Scientist: The target is a DUF559 domain-containing protein from Flavobacteriaceae: MRNHHILPYSPAARDLSRRLRKNPTKAEIKFWNLVKSSDLNIVLRRQMPILDYVVDFYIKEVGLAIEIDGKYHDHQFLEDATRQGRIEKLGVRFMRFSNDDVLNQPFKVLDDLKCRIDELRAT

The starting nanobody, numbered sequentially along its chain, is: QVQLVESGGGLVQVGGSLRLSCVVSGSVSFLGDIGWYRQAPGKRREMVADILFAGNTIYAGSVKGRFTISRDNAKKTSYLQMNNVKPEDTGVYYCRLLSTGSYWGQGTQVTVSS

Co-folded model of the target and the binder:
């Protein structure tokens, strides 16, 4: 059985990804540390380039892109509906958390994420 | 204020069909996944079907081939077409929008009678 291919991305998205990794937001740092210290049995990728875009986090095991709302510089350059539709056609799903929830309600965020991973694995 | 309202529930005979609707209103992005979940008495709420903004779908194994989820993004509405219903399909059906956070409807009762 053929494994999933690496998601395609442009050189521009790769370059943007590298810049964004150097300048994470406070919420992105907190989310990263929260998930890395958890026992979710997944590999979390930061600033994942996909097509001409970058998503904040990506979990390959379930094809899940995660966006932390409030990251204004990267998302200002893209049409939200077009971007999401194109990425979803590759089999990628989206989940969004607010900056406030990540910073102030981290265990709720982790619970919600765990529940979504479990749902996606059961299918 | 975000509101999800399910409708179309009711009594249906075994082998019959029913169409549920979920209308989303309020100040929320409709780019998120929409899911239909159900809860039978004494059981946990379980995912039945899920649909992405682009139209990709996932179904629980127990409903594959019998249920069809769809969405009309212009109307901010999702539909669950339930065909060939079985007694085990009885329960309260909830829709959920996965936007920034999860938003849930109040549910609509589906009762499958013999």
């Amino acid at each position: 059985m053929r494994n999933h291919h690496i998601l395609p991305y442009s050189p521009a998205a790769r370059d943007l990804s590298r810049r964004l990794r150097k300048n994470p937001t406070k919420a992105e740092i907190k989310f990263w540390n929260l998930v890395k210290s958890s026992d979710l049995n997944i590999v979390l990728r930061r600033q994942m380039p996909i097509l001409d875009y970058v998503v904040d986090f990506y979990i390959k095991e379930v094809g899940l892109a995660i966006e932390i709302d409030g990251k204004y510089h990267d998302h200002q350059f893209l049409e939200d509906a077009t971007r999401q539709g194109r990425i979803e056609k590759l089999g990628v799903r989206f989940m969004r958390f607010s900056n406030d929830d990540v910073l102030n309600q981290p265990f709720k965020v982790l619970d919600d994420l765990k529940c979504r991973i479990d749902e996606l694995r059961a299918t | 204020q975000v509101q999800l309202v399910e409708s179309g529930g009711g009594l249906v005979q075994v082998g019959g069909s029913l169409r549920l609707s979920c209308v989303v209103s309020g100040s929320v992005s409709f780019l998120g996944d929409i899911g239909w979940y159900r809860q039978a008495p004494g059981k946990r709420r379980e995912m039945v079907a899920d649909i992405l903004f682009a139209g990709n779908t996932i179904y629980a194994g127990s409903v594959k081939g019998r249920f069809t989820i769809s969405r009309d993004n212009a109307k901010k509405t999702s539909y669950l077409q339930m065909n060939n219903v079985k007694p085990e399909d009885t329960g309260v059906y909830y829709c959920r929008l996965l936007s920034t956070g999860s938003y849930w409807g109040q549910g609509t009762q589906v009762t499958v009678s013999s």

Colleague: All structures and binding effects here are computed, so experiments might show something different.

Scientist: The first mutant combines L31V and S99R. Our Leu31, in CDR1, lies against the target's Asp80 and Ala81 and makes a backbone hydrogen bond with Gln84. Our Ser99, in CDR3, grazes the target's Arg96. Before I order it, does it hurt binding?

Colleague: Yes, predicted binding suffers badly, and no reliable complex emerges. Valine may be too short, or the added arginine may repel the target's Arg96, but the effects can't be separated.

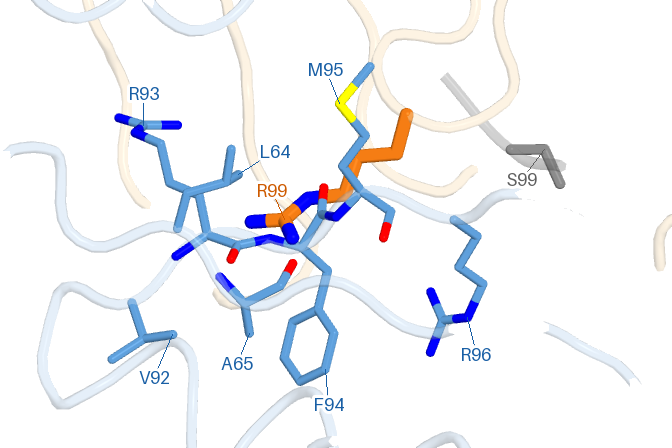
S99R laid onto the starting pose near the target's Phe94, Met95 and Arg96, with the old side chain gray, the new one orange and target residues blue. Only one of the repeated predictions is pictured each time, with dashes for its possible hydrogen bonds; the text counts only contacts that most of the models share.

Scientist: Our Asn56, in CDR2, hydrogen-bonds to the backbone of the target's Glu88. Is N56L expected to increase affinity?

Colleague: No, a large decrease is expected, with no dependable binding pose. Leucine's side chain cannot donate that hydrogen bond, which may be the cause.

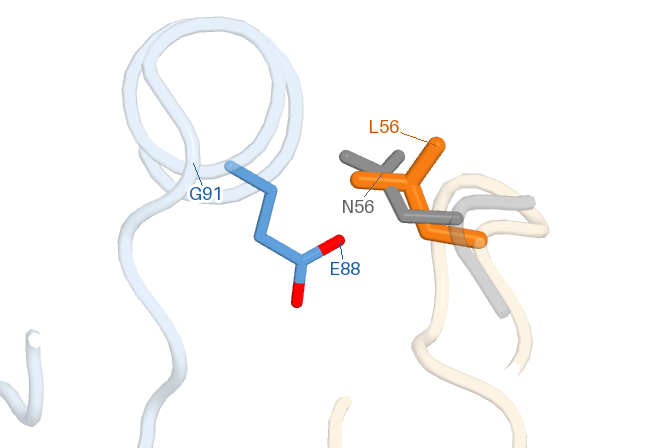
N56L beside the target's Glu88 and Gly91.

Scientist: Our Asp33, in CDR1, forms a salt bridge with the target's Arg116 but sits near its Glu88. Our Thr57, in CDR2, has no lasting contact. Could D33S with T57A weaken the interaction?

Colleague: Unlikely; it is predicted to strengthen it greatly, and this mutant becomes the parent. Ser33 hydrogen-bonds to Arg116, Ala57 stays clear of the target, and our framework Met47 now meets the target's Glu119. Serine plausibly relieves repulsion from Glu88, though neither change is seen alone.

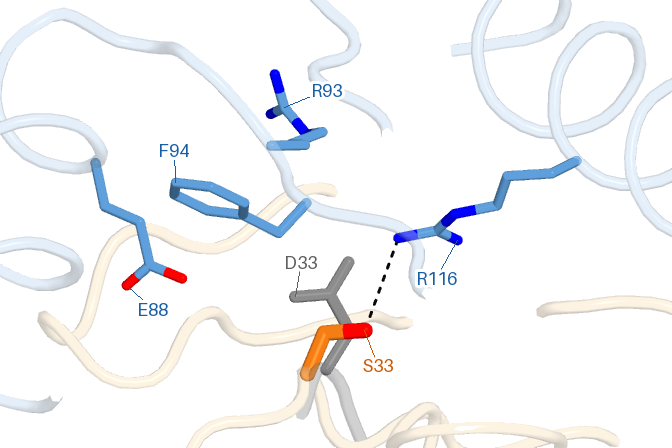
D33S near the target's Glu88, Arg93 and Arg116.

Scientist: Take N56Q with Y59I. Our Asn56 bonds to the target's Glu88 backbone, and our Tyr59, in CDR2, brushes its Thr123. Would the pair hurt binding?

Colleague: No, it's predicted to be essentially neutral, so the parent stays. Gln56 keeps the hydrogen bond, while Ile59 makes no lasting contact. An amide of either length seems to serve at 56.

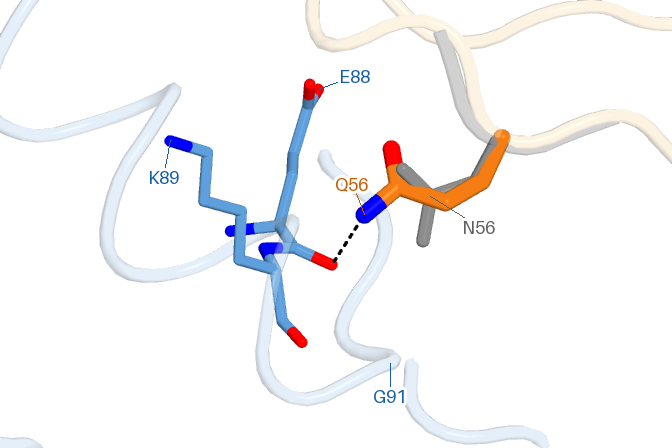
N56Q beside the target's Glu88, Lys89 and Gly91.

Scientist: In the parent, our Leu31 rests against the target's Phe77, Asp80 and Ala81, with its backbone bond to Gln84. Is L31K expected to increase affinity?

Colleague: No, a large decrease is expected. Lysine keeps Phe77, Ala81 and Gln84 and forms a salt bridge with Asp80, but approaches the target's Arg96. Our Thr100 also loses the target's Phe97. Repulsion and a charge on a partly hydrophobic patch probably outweigh the salt bridge.

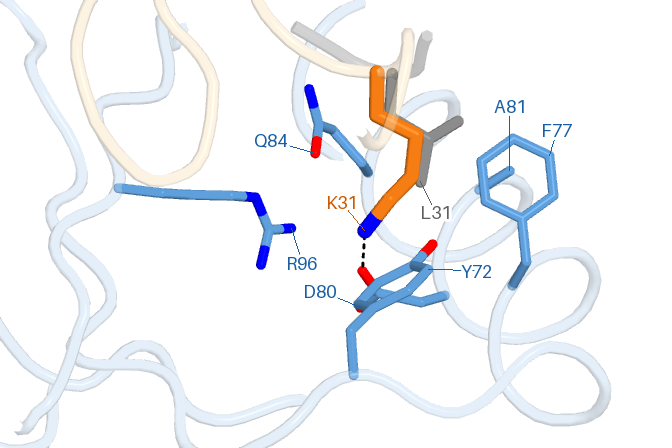
L31K among the target's Phe77, Asp80, Ala81, Gln84 and Arg96.

Scientist: Our Gly32, in CDR1, skims the target's Gln84, as our Tyr59 does its Thr123. Could G32T with Y59V weaken the interaction?

Colleague: Yes, it likely weakens it severely; no credible complex is predicted. Since isoleucine is tolerated at 59, I suspect the loop needs glycine's small size or flexibility, but the pair can't establish that.

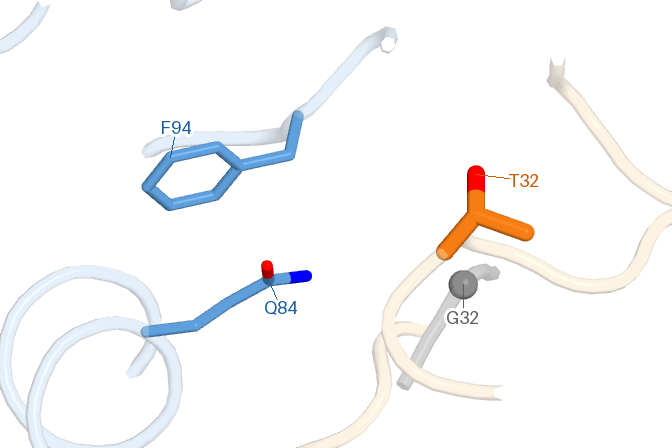
G32T near the target's Gln84 and Phe94.

Scientist: L31T replaces our leucine lying against the target's Phe77, Asp80 and Ala81. Before it goes on the order sheet, does it hurt binding?

Colleague: Yes, predicted binding suffers, though less than with lysine. Thr31 retains only Ala81 and the backbone bond to Gln84. Our Ser29 picks up Phe77, but our Asn56 loses its hydrogen bond. Threonine seems too short and polar to cover the patch.

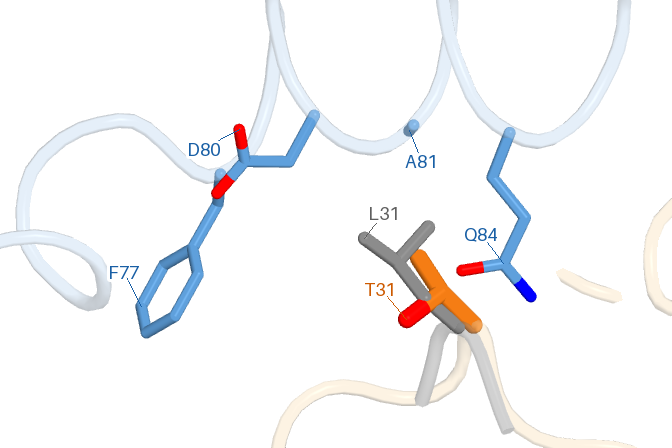
L31T by the target's Phe77, Asp80, Ala81 and Gln84.

Scientist: What about N56Y, replacing our amide that bonds to the target's Glu88 backbone? Is affinity expected to increase?

Colleague: No, a decrease is expected. Tyr56 gives up that bond and leans on the target's Lys89, while our Phe53 gains contact with its Phe77. The new packing apparently compensates only partly, which fits leucine's larger loss.

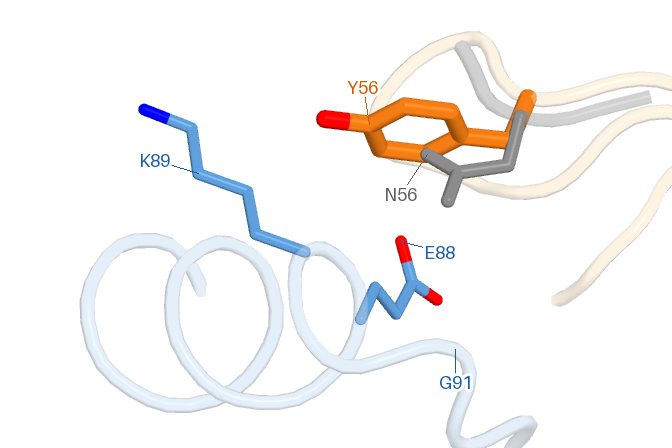
N56Y beside the target's Glu88, Lys89 and Gly91.

Scientist: Could L31R weaken the interaction, with arginine taking our leucine's place against the target's Phe77, Asp80 and Ala81?

Colleague: Yes, the predicted weakening is large. Arg31 keeps Phe77, Ala81 and the Gln84 backbone bond, but loses Asp80 and sits near the target's Arg96. As with lysine, positive charge seems poorly suited here.

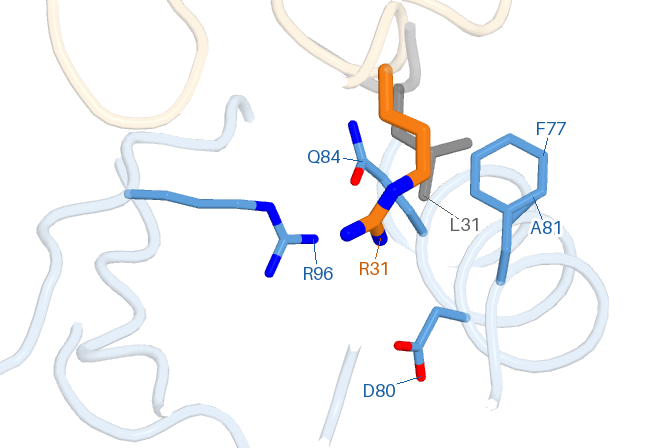
L31R among the target's Phe77, Asp80, Ala81, Gln84 and Arg96.

Scientist: In CDR3, our own Arg96 forms a salt bridge with the target's Glu119, close to its Arg116. Our Thr100 rests on the target's Phe97 and Ser98. Before I order R96E with T100L, do they hurt binding?

Colleague: Yes, predicted binding drops sharply, with no trustworthy pose. Glutamate would turn attraction to Glu119 into repulsion, though the bulkier leucine could also contribute.

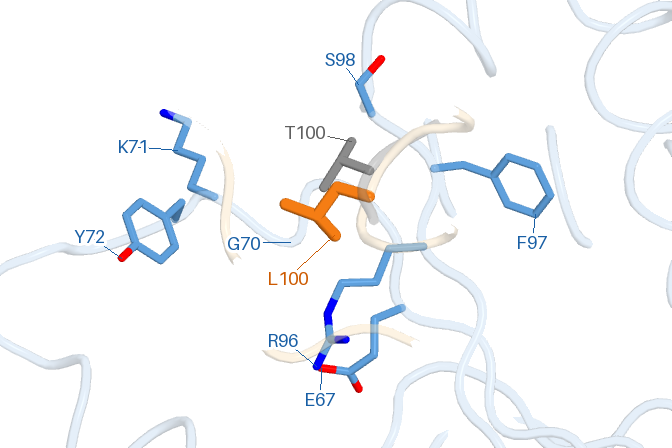
T100L laid onto the parent's pose near the target's Tyr72, Phe97 and Ser98.

Scientist: L31A trims our leucine on the target's Phe77, Asp80 and Ala81, and S33D replaces our serine bonded to its Arg116. Is the pair expected to increase affinity?

Colleague: No, a large decrease is expected, and the complex is uncertain. Alanine probably leaves the patch uncovered, and aspartate may restore repulsion from the target's Glu88. Their shares are unknown.

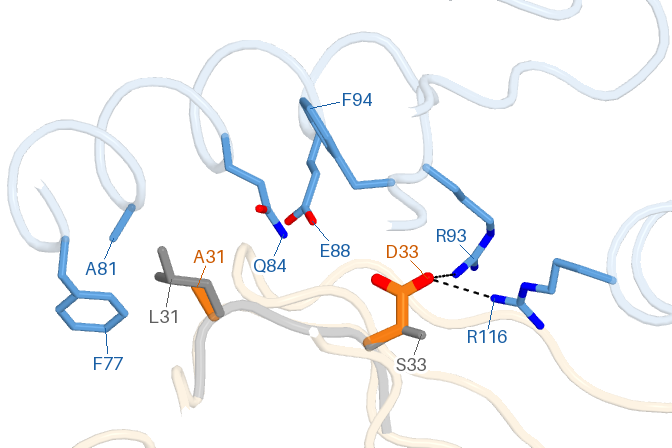
L31A and S33D near the target's Phe77, Ala81, Glu88 and Arg116.

Scientist: Our Ile58, in CDR2, lies against the target's Arg93 and Thr123, which our Tyr59 also grazes. Could I58L with Y59F weaken the interaction?

Colleague: Unlikely; predicted binding stays similar, and the parent stands. Both conservative replacements keep their contacts. Our Ser33 loses its bond to the target's Arg116, suggesting that bond is not essential.

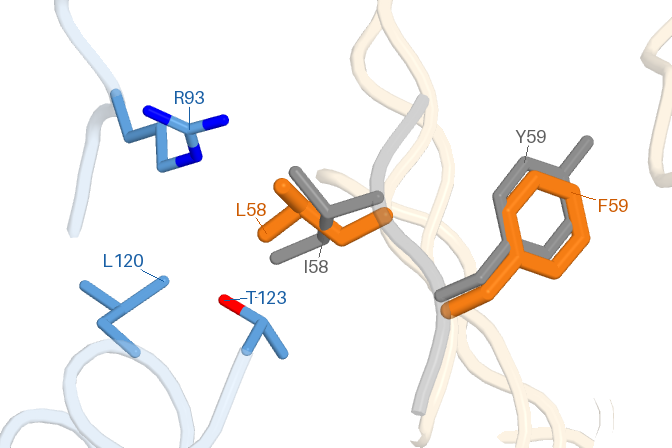
I58L and Y59F near the target's Arg93, Leu120 and Thr123.

Scientist: Consider R96Q with T100N. Our Arg96 pairs with the target's Glu119, and our Thr100 meets its Phe97 and Ser98. Would this mutant hurt binding?

Colleague: Yes, predicted binding suffers heavily, and no convincing pose remains. Even a neutral residue at 96 forfeits the salt bridge, a plausible cause, but Thr100 again changes alongside it.

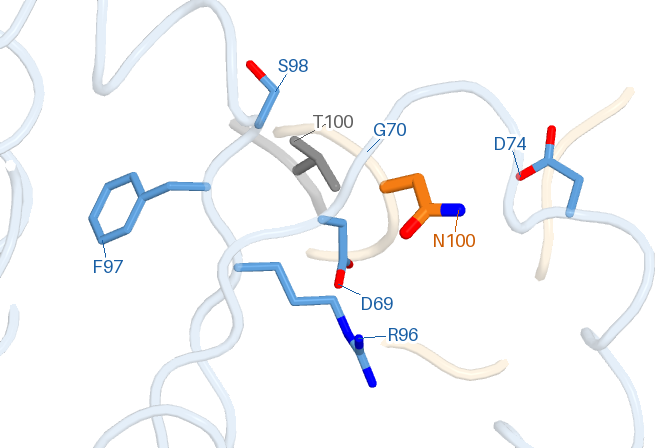
T100N near the target's Gly70, Phe97 and Ser98.

Scientist: Our Asp50, in CDR2, forms a salt bridge with the target's Arg116, and our Arg96 with its Glu119. Is D50L with R96A expected to increase affinity?

Colleague: No, a large decrease is expected, without a reliable complex. Neither replacement can form a salt bridge, and either loss might be enough.

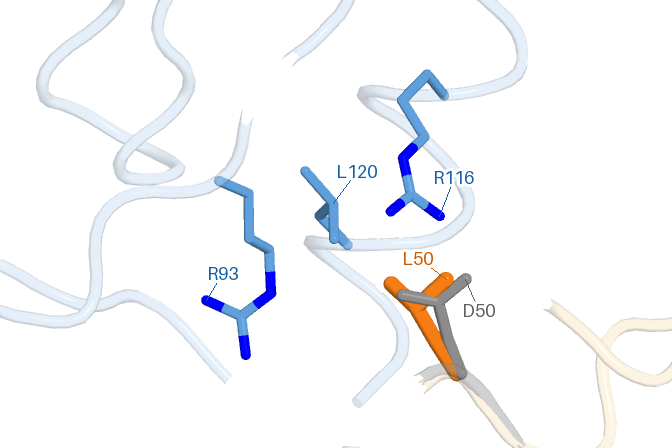
D50L laid onto the parent's pose near the target's Arg93, Arg116 and Leu120.

Scientist: Could I58F weaken the interaction, given that our isoleucine touches the target's Arg93 and Thr123?

Colleague: Unlikely; it is predicted to strengthen it, and this becomes the parent. Phe58 keeps Arg93 but loses Thr123, so the contacts alone don't explain the gain. An aromatic face may suit arginine better than isoleucine or leucine does.

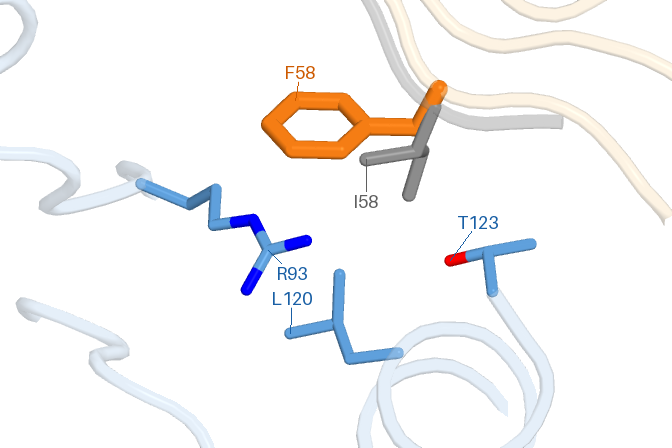
I58F near the target's Arg93, Leu120 and Thr123.

Scientist: D50I replaces our aspartate paired with the target's Arg116. Before I put it on the order sheet, does it hurt binding?

Colleague: Yes, predicted binding suffers greatly, and no dependable pose is found. This change stands alone, so Asp50 itself matters, probably because a hydrophobic side chain leaves Arg116 without its charged partner.

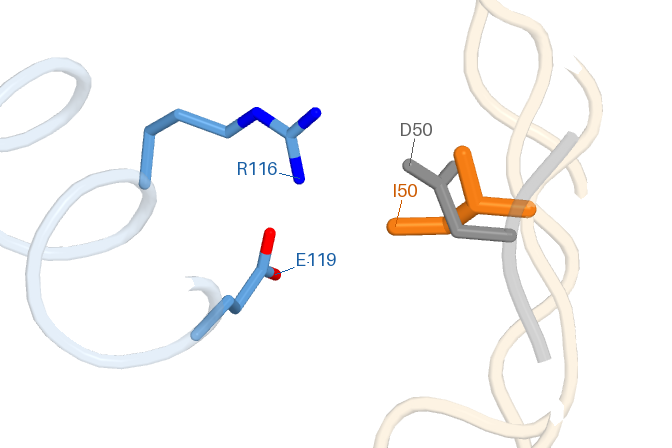
D50I near the target's Arg116 and Glu119.

Scientist: Which design comes out best overall?

Colleague: The one carrying D33S, T57A and I58F, with a confidently modelled interface and far better predicted binding than the start: QVQLVESGGGLVQVGGSLRLSCVVSGSVSFLGSIGWYRQAPGKRREMVADILFAGNAFYAGSVKGRFTISRDNAKKTSYLQMNNVKPEDTGVYYCRLLSTGSYWGQGTQVTVSS

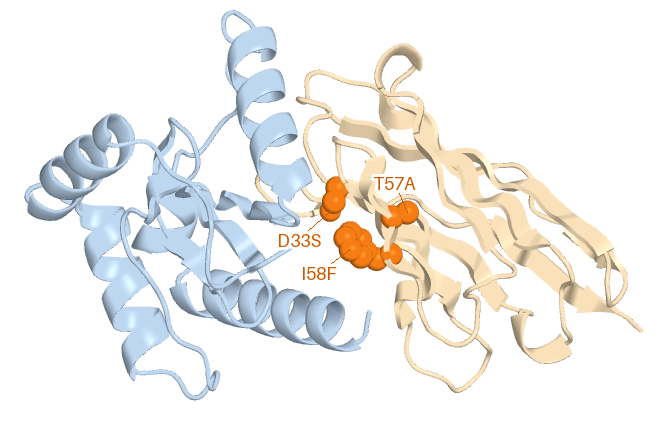
The final complex, with the target pale blue, the binder pale orange and the side chains that differ from the start as orange spheres.

Scientist: So what does this target want from a binder?

Colleague: The predictions favor a sizeable hydrophobic side chain, leucine, at our position 31, covering the target's Tyr72, Phe77, Asp80 and Ala81. They favor an amide at our 56 for the target's Glu88 backbone, an aromatic ring at our 58 against its Arg93, and aspartate at our 50 for its Arg116.

On evidence from paired changes only, they also favor our Gly32, a small neutral residue at 33, our Arg96 facing the target's Glu119, and our Thr100 against its Phe97 and Ser98. Position 59 looks more permissive. Our Tyr37, Met47, Leu52, Phe53, Ala54 and Leu98 also support the modelled interface, but remain unvaried.

They argue against short or positively charged side chains at 31, losing the amide at 56, hydrophobic replacements at 50 and, more tentatively, negative charge at 33.